# Fitting a minibinder to a Flectobacillus DUF1877 protein

A phenylalanine sits on one of the target's helices, its oily ring right next to a negatively charged glutamate. It belongs to a DUF1877 family protein from Flectobacillus, at a site that mixes aromatic rings, methionines and acidic side chains.

The target sequence: MMVFGVKNSENIVEETDLFEQIETSENEAVDLGKEFMHLAMVLTNDVDPFSQIESIGFKSVLGISGTGEFEVGSYNVVGYLNHLQLQEVTNWLLSLSINSLEDFEQWYEKLDEEVKTTLEEFGTDSEQIYEGSFEPLLSLYQKLVEEEKAALFCLSM

The starting binder, 70 residues long: MLTEEERKELAKISRTILEKIRELFKTEDEDEIERIFEELFRIYDSAPPPLKKQVKLRIAYYFAWYVASR

The binder meets the target with its first and third helices. Each round makes one or more replacements in the best design so far, called the parent. Nothing here is measured in an experiment: structures and binding outcomes alike are computed.

## Round 1: Ser46Glu

Binder Ser46 lies on helix 2 and has no lasting contact with the target. It would seem that Ser46Glu leaves predicted affinity about where it was. The glutamate makes no lasting contact either, which probably explains the indifference. The parent stays.

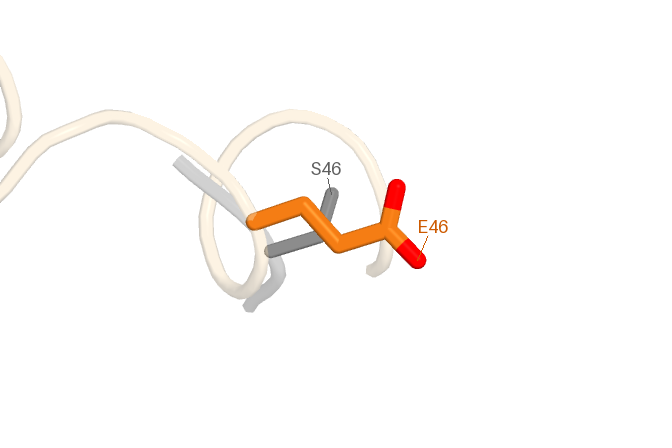
Ser46Glu, with the old side chain gray and the new one orange; target residues, blue in close-ups, are too distant to appear here. These views use one predicted model apiece and draw its polar contacts as dashes; only those that persist from model to model count as bonds in the text.

## Round 2: Leu18Ile, Phe25Tyr and Leu57Met

On binder helix 1, Leu18 touches target Asp48 and Phe25 touches target Phe122, while Leu57 on helix 3 meets target Val78. Relative to the parent, the three replacements greatly weaken the modelled association.

Ile18 and Tyr25 keep the same partners, but Met57 only grazes target Glu69, and binder Ser14 loses its hydrogen bond to target Asp48. This round cannot separate their effects.

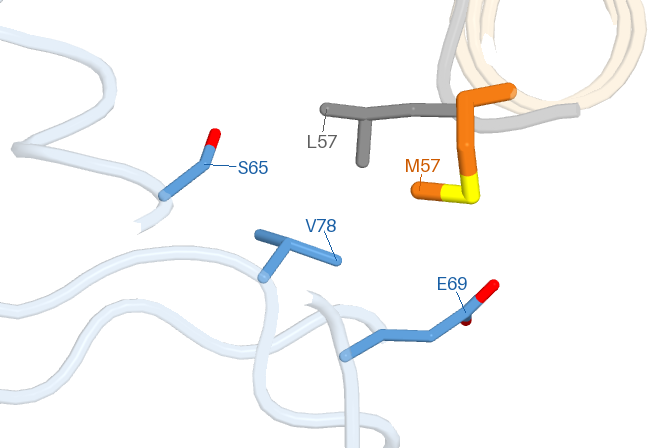
Leu57Met with target Ser65, Glu69 and Val78.

## Round 3: Ser14Val

Binder Ser14, on helix 1, hydrogen-bonds to target Asp48. If Ser14Val is made, binding is predicted to be better.

Valine rests against the aspartate, and along the helix binder Arg15 gains a salt bridge to target Glu114 and binder Ile21 reaches target Phe122. A better-seated helix may outweigh the hydrogen bonds that Asp48 loses from binder positions 14 and 62. This design becomes the parent.

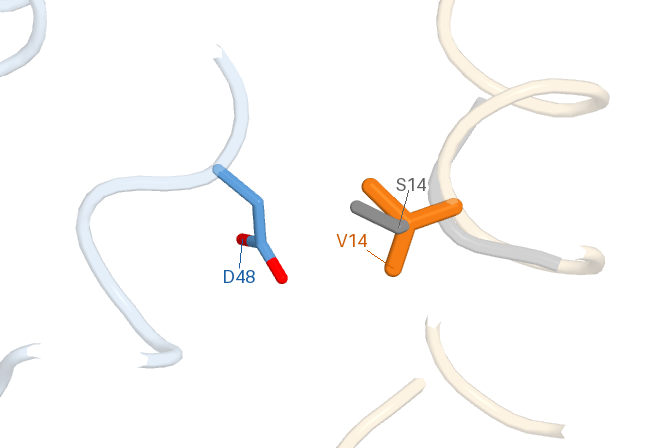
Ser14Val beside target Asp48, with the old binder laid onto the new pose.

## Round 4: Ala11His

Binder Ala11, one turn earlier, has no steady partner on the target. With Ala11His, the result is a tighter predicted binder than the parent.

The longer, polar histidine hydrogen-bonds to target Glu114, plausibly extending the interface. Binder Leu18 also gains target Met41 and Phe122, and binder Tyr62 recovers its bond to target Asp48. His11 is carried forward with Val14.

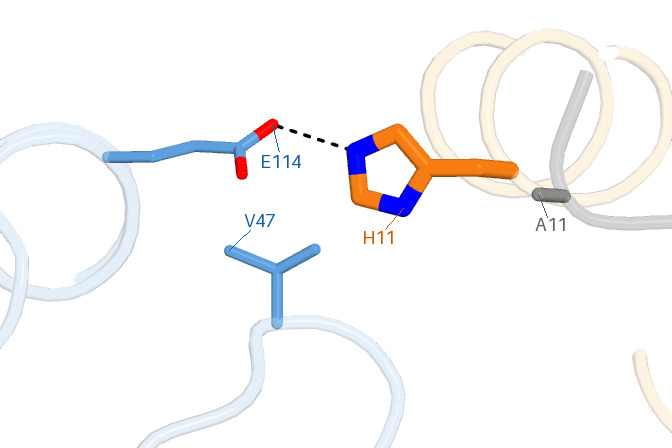
Ala11His with target Val47 and Glu114.

## Round 5: Phe25Ile

Binder Phe25 lies against target Phe122, ring to ring. The Phe25Ile variant is computed to bind far less strongly than the parent.

Isoleucine still touches the same residue, so no lost partner explains the drop. A short, branched side chain may cover the target's ring less well than a flat one.

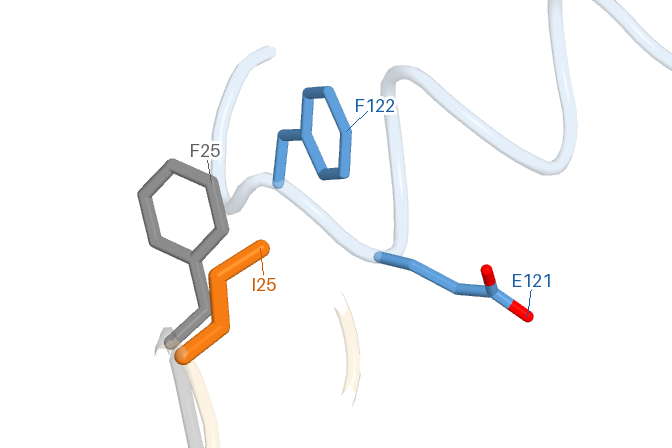
Phe25Ile with target Glu121 and Phe122, the old binder laid onto the new pose.

## Round 6: Arg22Phe

Binder Arg22, on helix 1, leans on target Glu121 and Phe122 and forms a salt bridge with the glutamate. It would seem that Arg22Phe leaves predicted affinity much lower.

The new ring touches target His38 and Phe122 but gives up Glu121. A rigid, bulky group may fit poorly where a flexible chain lay.

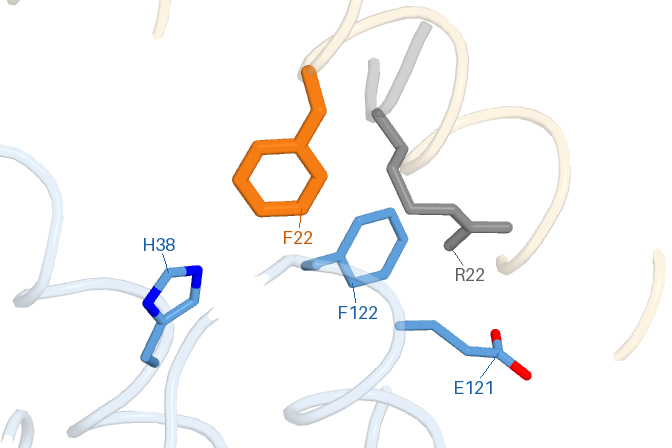
Arg22Phe with target His38, Glu121 and Phe122.

## Round 7: Arg22Leu

The same salt-bridging arginine now becomes leucine. Relative to the parent, Arg22Leu does not appreciably alter the modelled association.

Leucine touches both target Glu121 and Phe122 without carrying a charge. The salt bridge therefore looks dispensable, and shape is the likelier trouble with phenylalanine. The parent is retained.

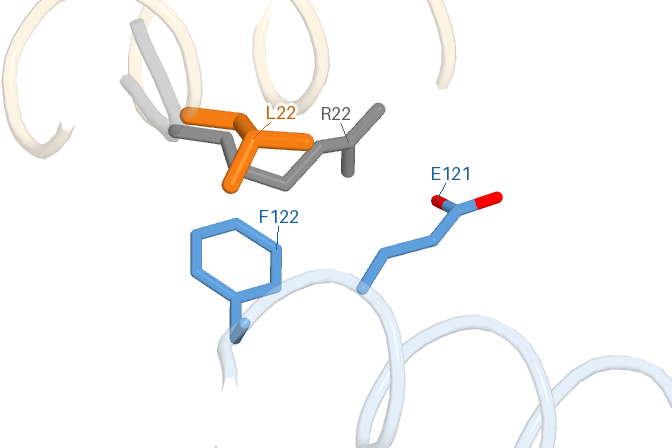
Arg22Leu with target Glu121 and Phe122.

## Round 8: Phe25Asn

Here the binder ring that faces target Phe122 gives way to a small amide. If Phe25Asn is made, binding is expected to be far poorer.

Asparagine hardly reaches the target's ring. Lost nonpolar contact is the likely cost, and a new hydrogen bond from binder Tyr61 to target Glu69 does not repay it.

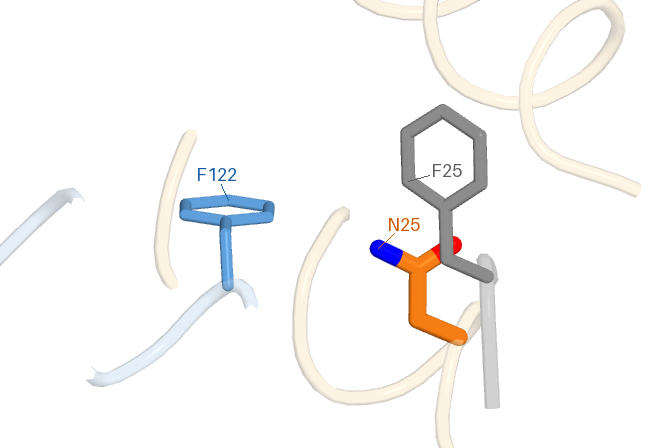
Phe25Asn with target Phe122.

## Round 9: Tyr62Phe

Binder Tyr62, on helix 3, touches target Met37 and Phe50 and hydrogen-bonds to target Asp48. Tyr62Phe removes its hydroxyl, and the result is predicted to be about as tight a binder as the parent.

Of those partners only Met37 remains. New contacts elsewhere, including binder Leu57 with target Phe50, may compensate. The parent keeps its tyrosine.

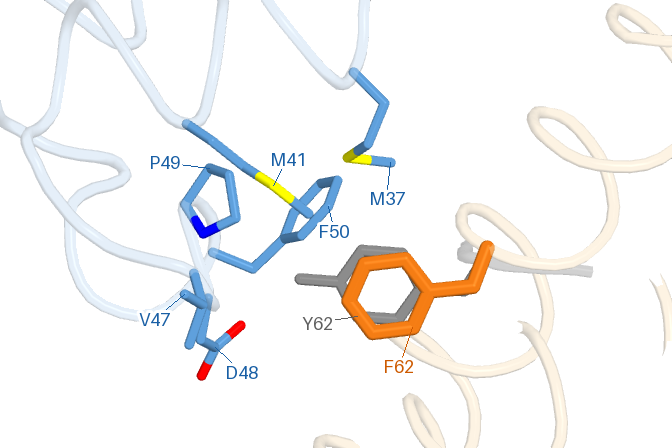
Tyr62Phe among target Met37, Met41, Val47, Asp48, Pro49 and Phe50.

## Round 10: Val14Ala, Leu18Lys and Arg22Ile

Binder Val14 touches target Asp48; binder Leu18 meets target Met41, Val47 and Phe122; and binder Arg22 meets target Glu121 and Phe122. The triple variant is computed to bind far less strongly than the parent.

No reliable pose emerges, so its contacts are unknown. Placing a charged lysine among Leu18's oily partners is a plausible cause, though it is not tested alone.

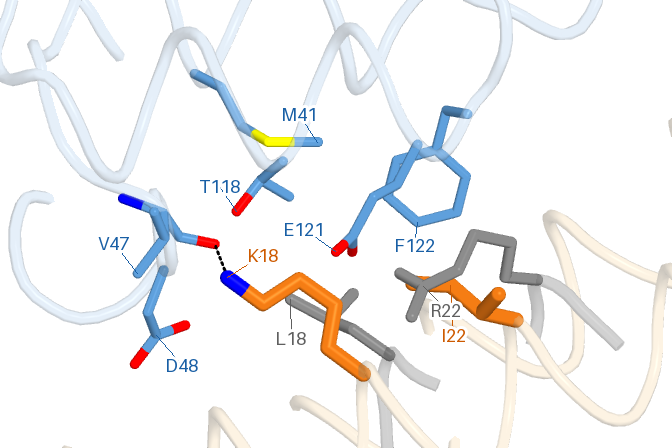
Leu18Lys and Arg22Ile with target Met41, Val47, Asp48, Thr118, Glu121 and Phe122.

## Round 11: Phe25Tyr

This replacement adds a hydroxyl to the binder ring resting on target Phe122. It would seem that Phe25Tyr leaves predicted affinity much lower.

Tyrosine keeps that contact, and the other contacts offer no explanation. Perhaps the hydroxyl is awkward to accommodate. This replacement could account for much of the loss in round 2.

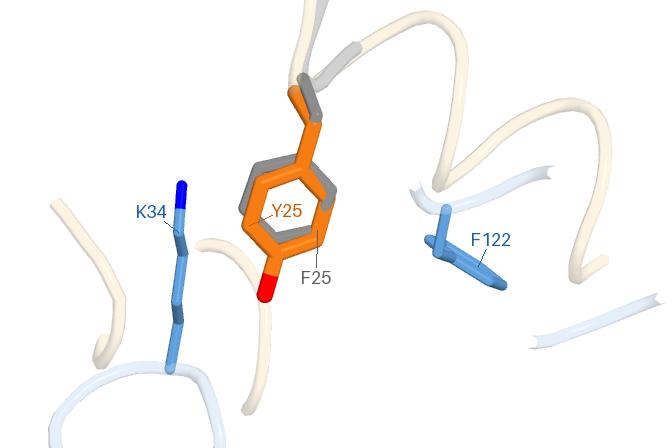
Phe25Tyr with target Lys34 and Phe122.

## Round 12: Ala64Lys

Binder Ala64, on helix 3, just brushes target Leu155. Relative to the parent, Ala64Lys leaves the modelled association essentially unchanged.

Lysine forms a salt bridge with target Glu69 and lies along target Leu155 and Met157. The cost of ordering a flexible chain and displacing water may cancel these gains. It is not carried forward.

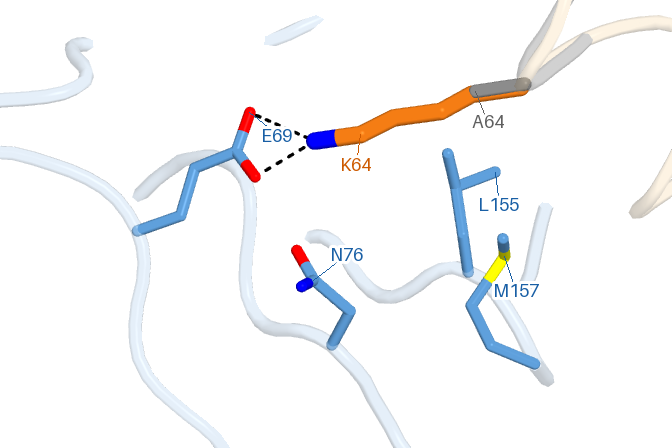
Ala64Lys with target Glu69, Asn76, Leu155 and Met157.

## Round 13: Arg15Met, Leu18Lys and Tyr61Lys

Binder Arg15 pairs with target Glu114, binder Leu18 sits among target Met41, Val47 and Phe122, and binder Tyr61 touches target Phe50. If all three replacements are made, binding is expected to be far poorer.

The binder cannot be placed with confidence. Removing a salt bridge and setting charges against nonpolar patches could both hurt. Leu18Lys, shared with round 10, remains only a suspect.

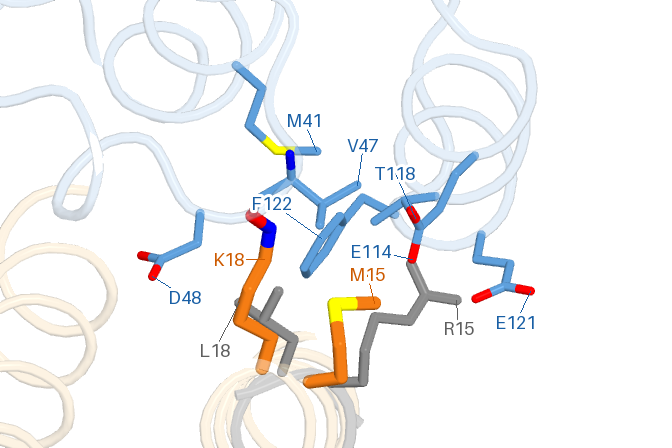
Leu18Lys and Arg15Met with target Met41, Val47, Asp48, Glu114, Thr118, Glu121 and Phe122.

## Round 14: Arg58Leu

Binder Arg58, on helix 3, lies against target Phe50 and forms a salt bridge with target Asp48. With Arg58Leu, the result is a much looser predicted binder than the parent.

Leucine keeps the ring contact but loses the aspartate. The binder shifts, and its His11 and Tyr62 lose their hydrogen bonds, suggesting that arginine helps hold both helices in position.

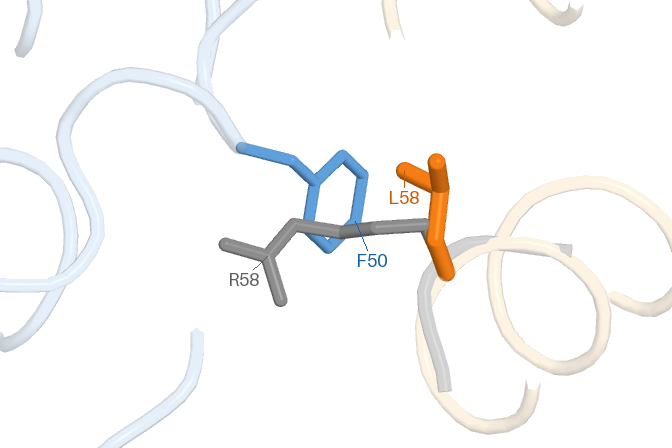
Arg58Leu with target Phe50, the old binder laid onto the new pose.

## Round 15: Arg58Gln

Glutamine, polar but neutral, now replaces the arginine that spans target Asp48 and Phe50. The Arg58Gln variant is computed to bind far less strongly than the parent.

Again only the ring contact survives and the pose moves, with binder His11 switching from target Glu114 to Asp48. Polarity alone seems unable to substitute for arginine's charge and reach.

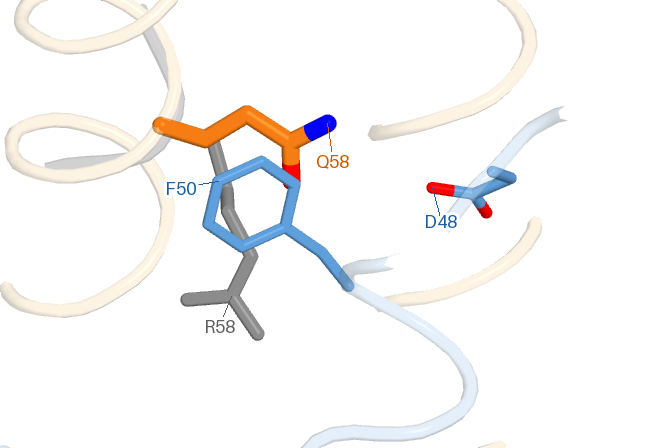
Arg58Gln with target Asp48 and Phe50, the old binder laid onto the new pose.

## Round 16: Arg22Ala, Leu57Phe and Tyr61Asn

In the parent, Arg22 meets target Glu121 and Phe122, Leu57 has no steady partner, and Tyr61 touches target Phe50. It would seem that these replacements together leave predicted affinity higher.

Binder Phe57 now reaches target Phe50 and Ile53, while the smaller Ala22 and Asn61 still touch target Phe122 and Phe50, respectively. Added aromatic packing is an appealing explanation, but no single replacement can be credited. All three enter the parent.

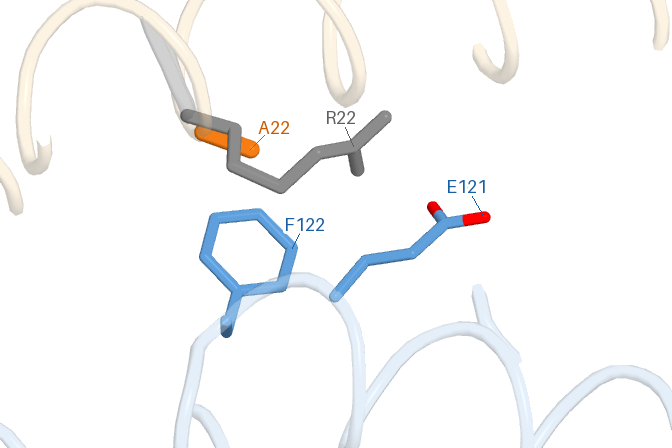
Arg22Ala with target Glu121 and Phe122.

## Round 17: Val14Arg

Binder Val14 rests on target Asp48, and arginine brings a positive charge to that spot. Relative to the parent, Val14Arg greatly weakens the modelled association.

There is no dependable pose to inspect. Arginine may be too large here, or may compete with binder Arg58 for the same aspartate.

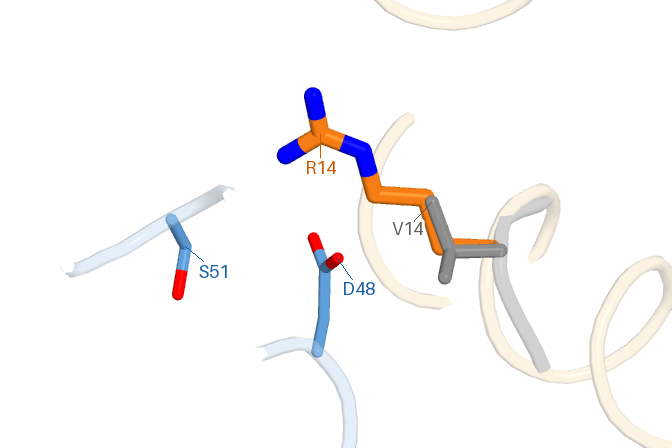
Val14Arg with target Asp48 and Ser51, the variant laid onto the earlier design's pose.

## Round 18: Val14Leu, Lys26Gly and Asn61His

Binder Val14 touches target Asp48, binder Lys26 hydrogen-bonds to the backbone of target Glu121, and binder Asn61 touches target Phe50. If these replacements are made, binding is predicted to be far poorer.

Leu14 and His61 keep those partners, while Gly26 loses the bond. Glycine may also loosen helix 1, and leucine may crowd its position, but their contributions cannot be separated.

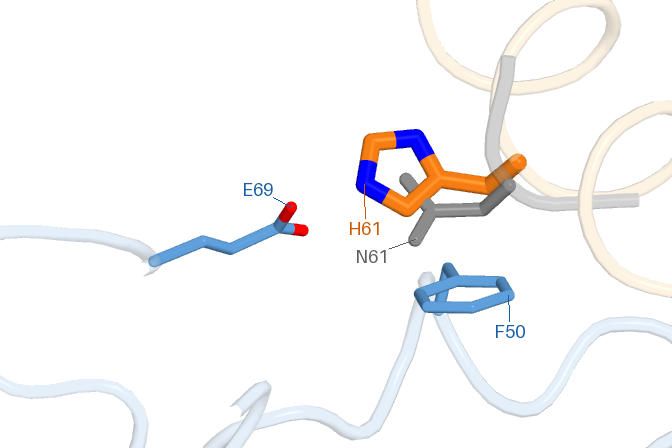
Asn61His with target Phe50 and Glu69.

## What this target wants from a binder

The best design comes from round 16. It carries Ala11His, Ser14Val, Arg22Ala, Leu57Phe and Tyr61Asn, has a confidently modelled interface, and is predicted to bind far better than the start.

Its sequence: MLTEEERKELHKIVRTILEKIAELFKTEDEDEIERIFEELFRIYDSAPPPLKKQVKFRIANYFAWYVASR

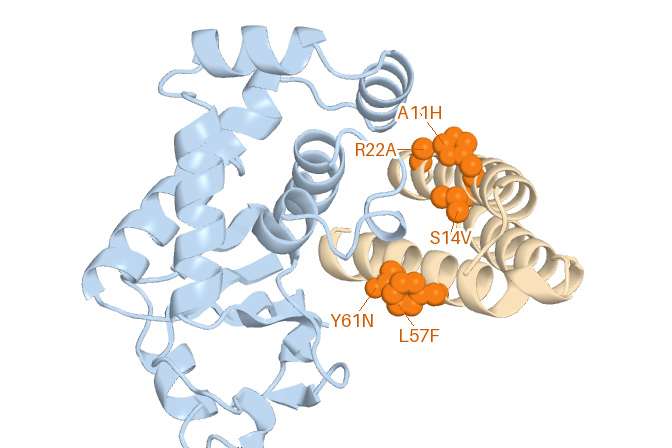
The whole final complex, with the target pale blue, the binder pale orange and side chains that differ from the start as orange spheres.

The predictions favor a nonpolar surround for target Phe122, supplied by binder Leu18, Ile21, Ala22, Phe25 and Trp65, though Ile21 and Trp65 are never varied. Binder position 25 prefers phenylalanine to isoleucine, asparagine and even tyrosine. Position 22 is more forgiving, accepting arginine, leucine or, in combination, alanine, but faring poorly with phenylalanine.

Around target Phe50 and Asp48, they favor binder Arg58 for its charge and reach, a compact valine at 14, and Phe57 with Asn61 as part of a combined replacement. Binder position 62 accepts tyrosine or phenylalanine. Histidine is favored over alanine at binder position 11, where it joins Arg15 in engaging target Glu114.

The predictions argue against a neutral residue at binder position 58, arginine at 14 and, less certainly, lysine at 18 or glycine at 26. Salt bridges deserve judging one at a time: those from binder positions 22 and 64 bring no clear predicted gain, while the one from Arg58 appears to anchor the pose.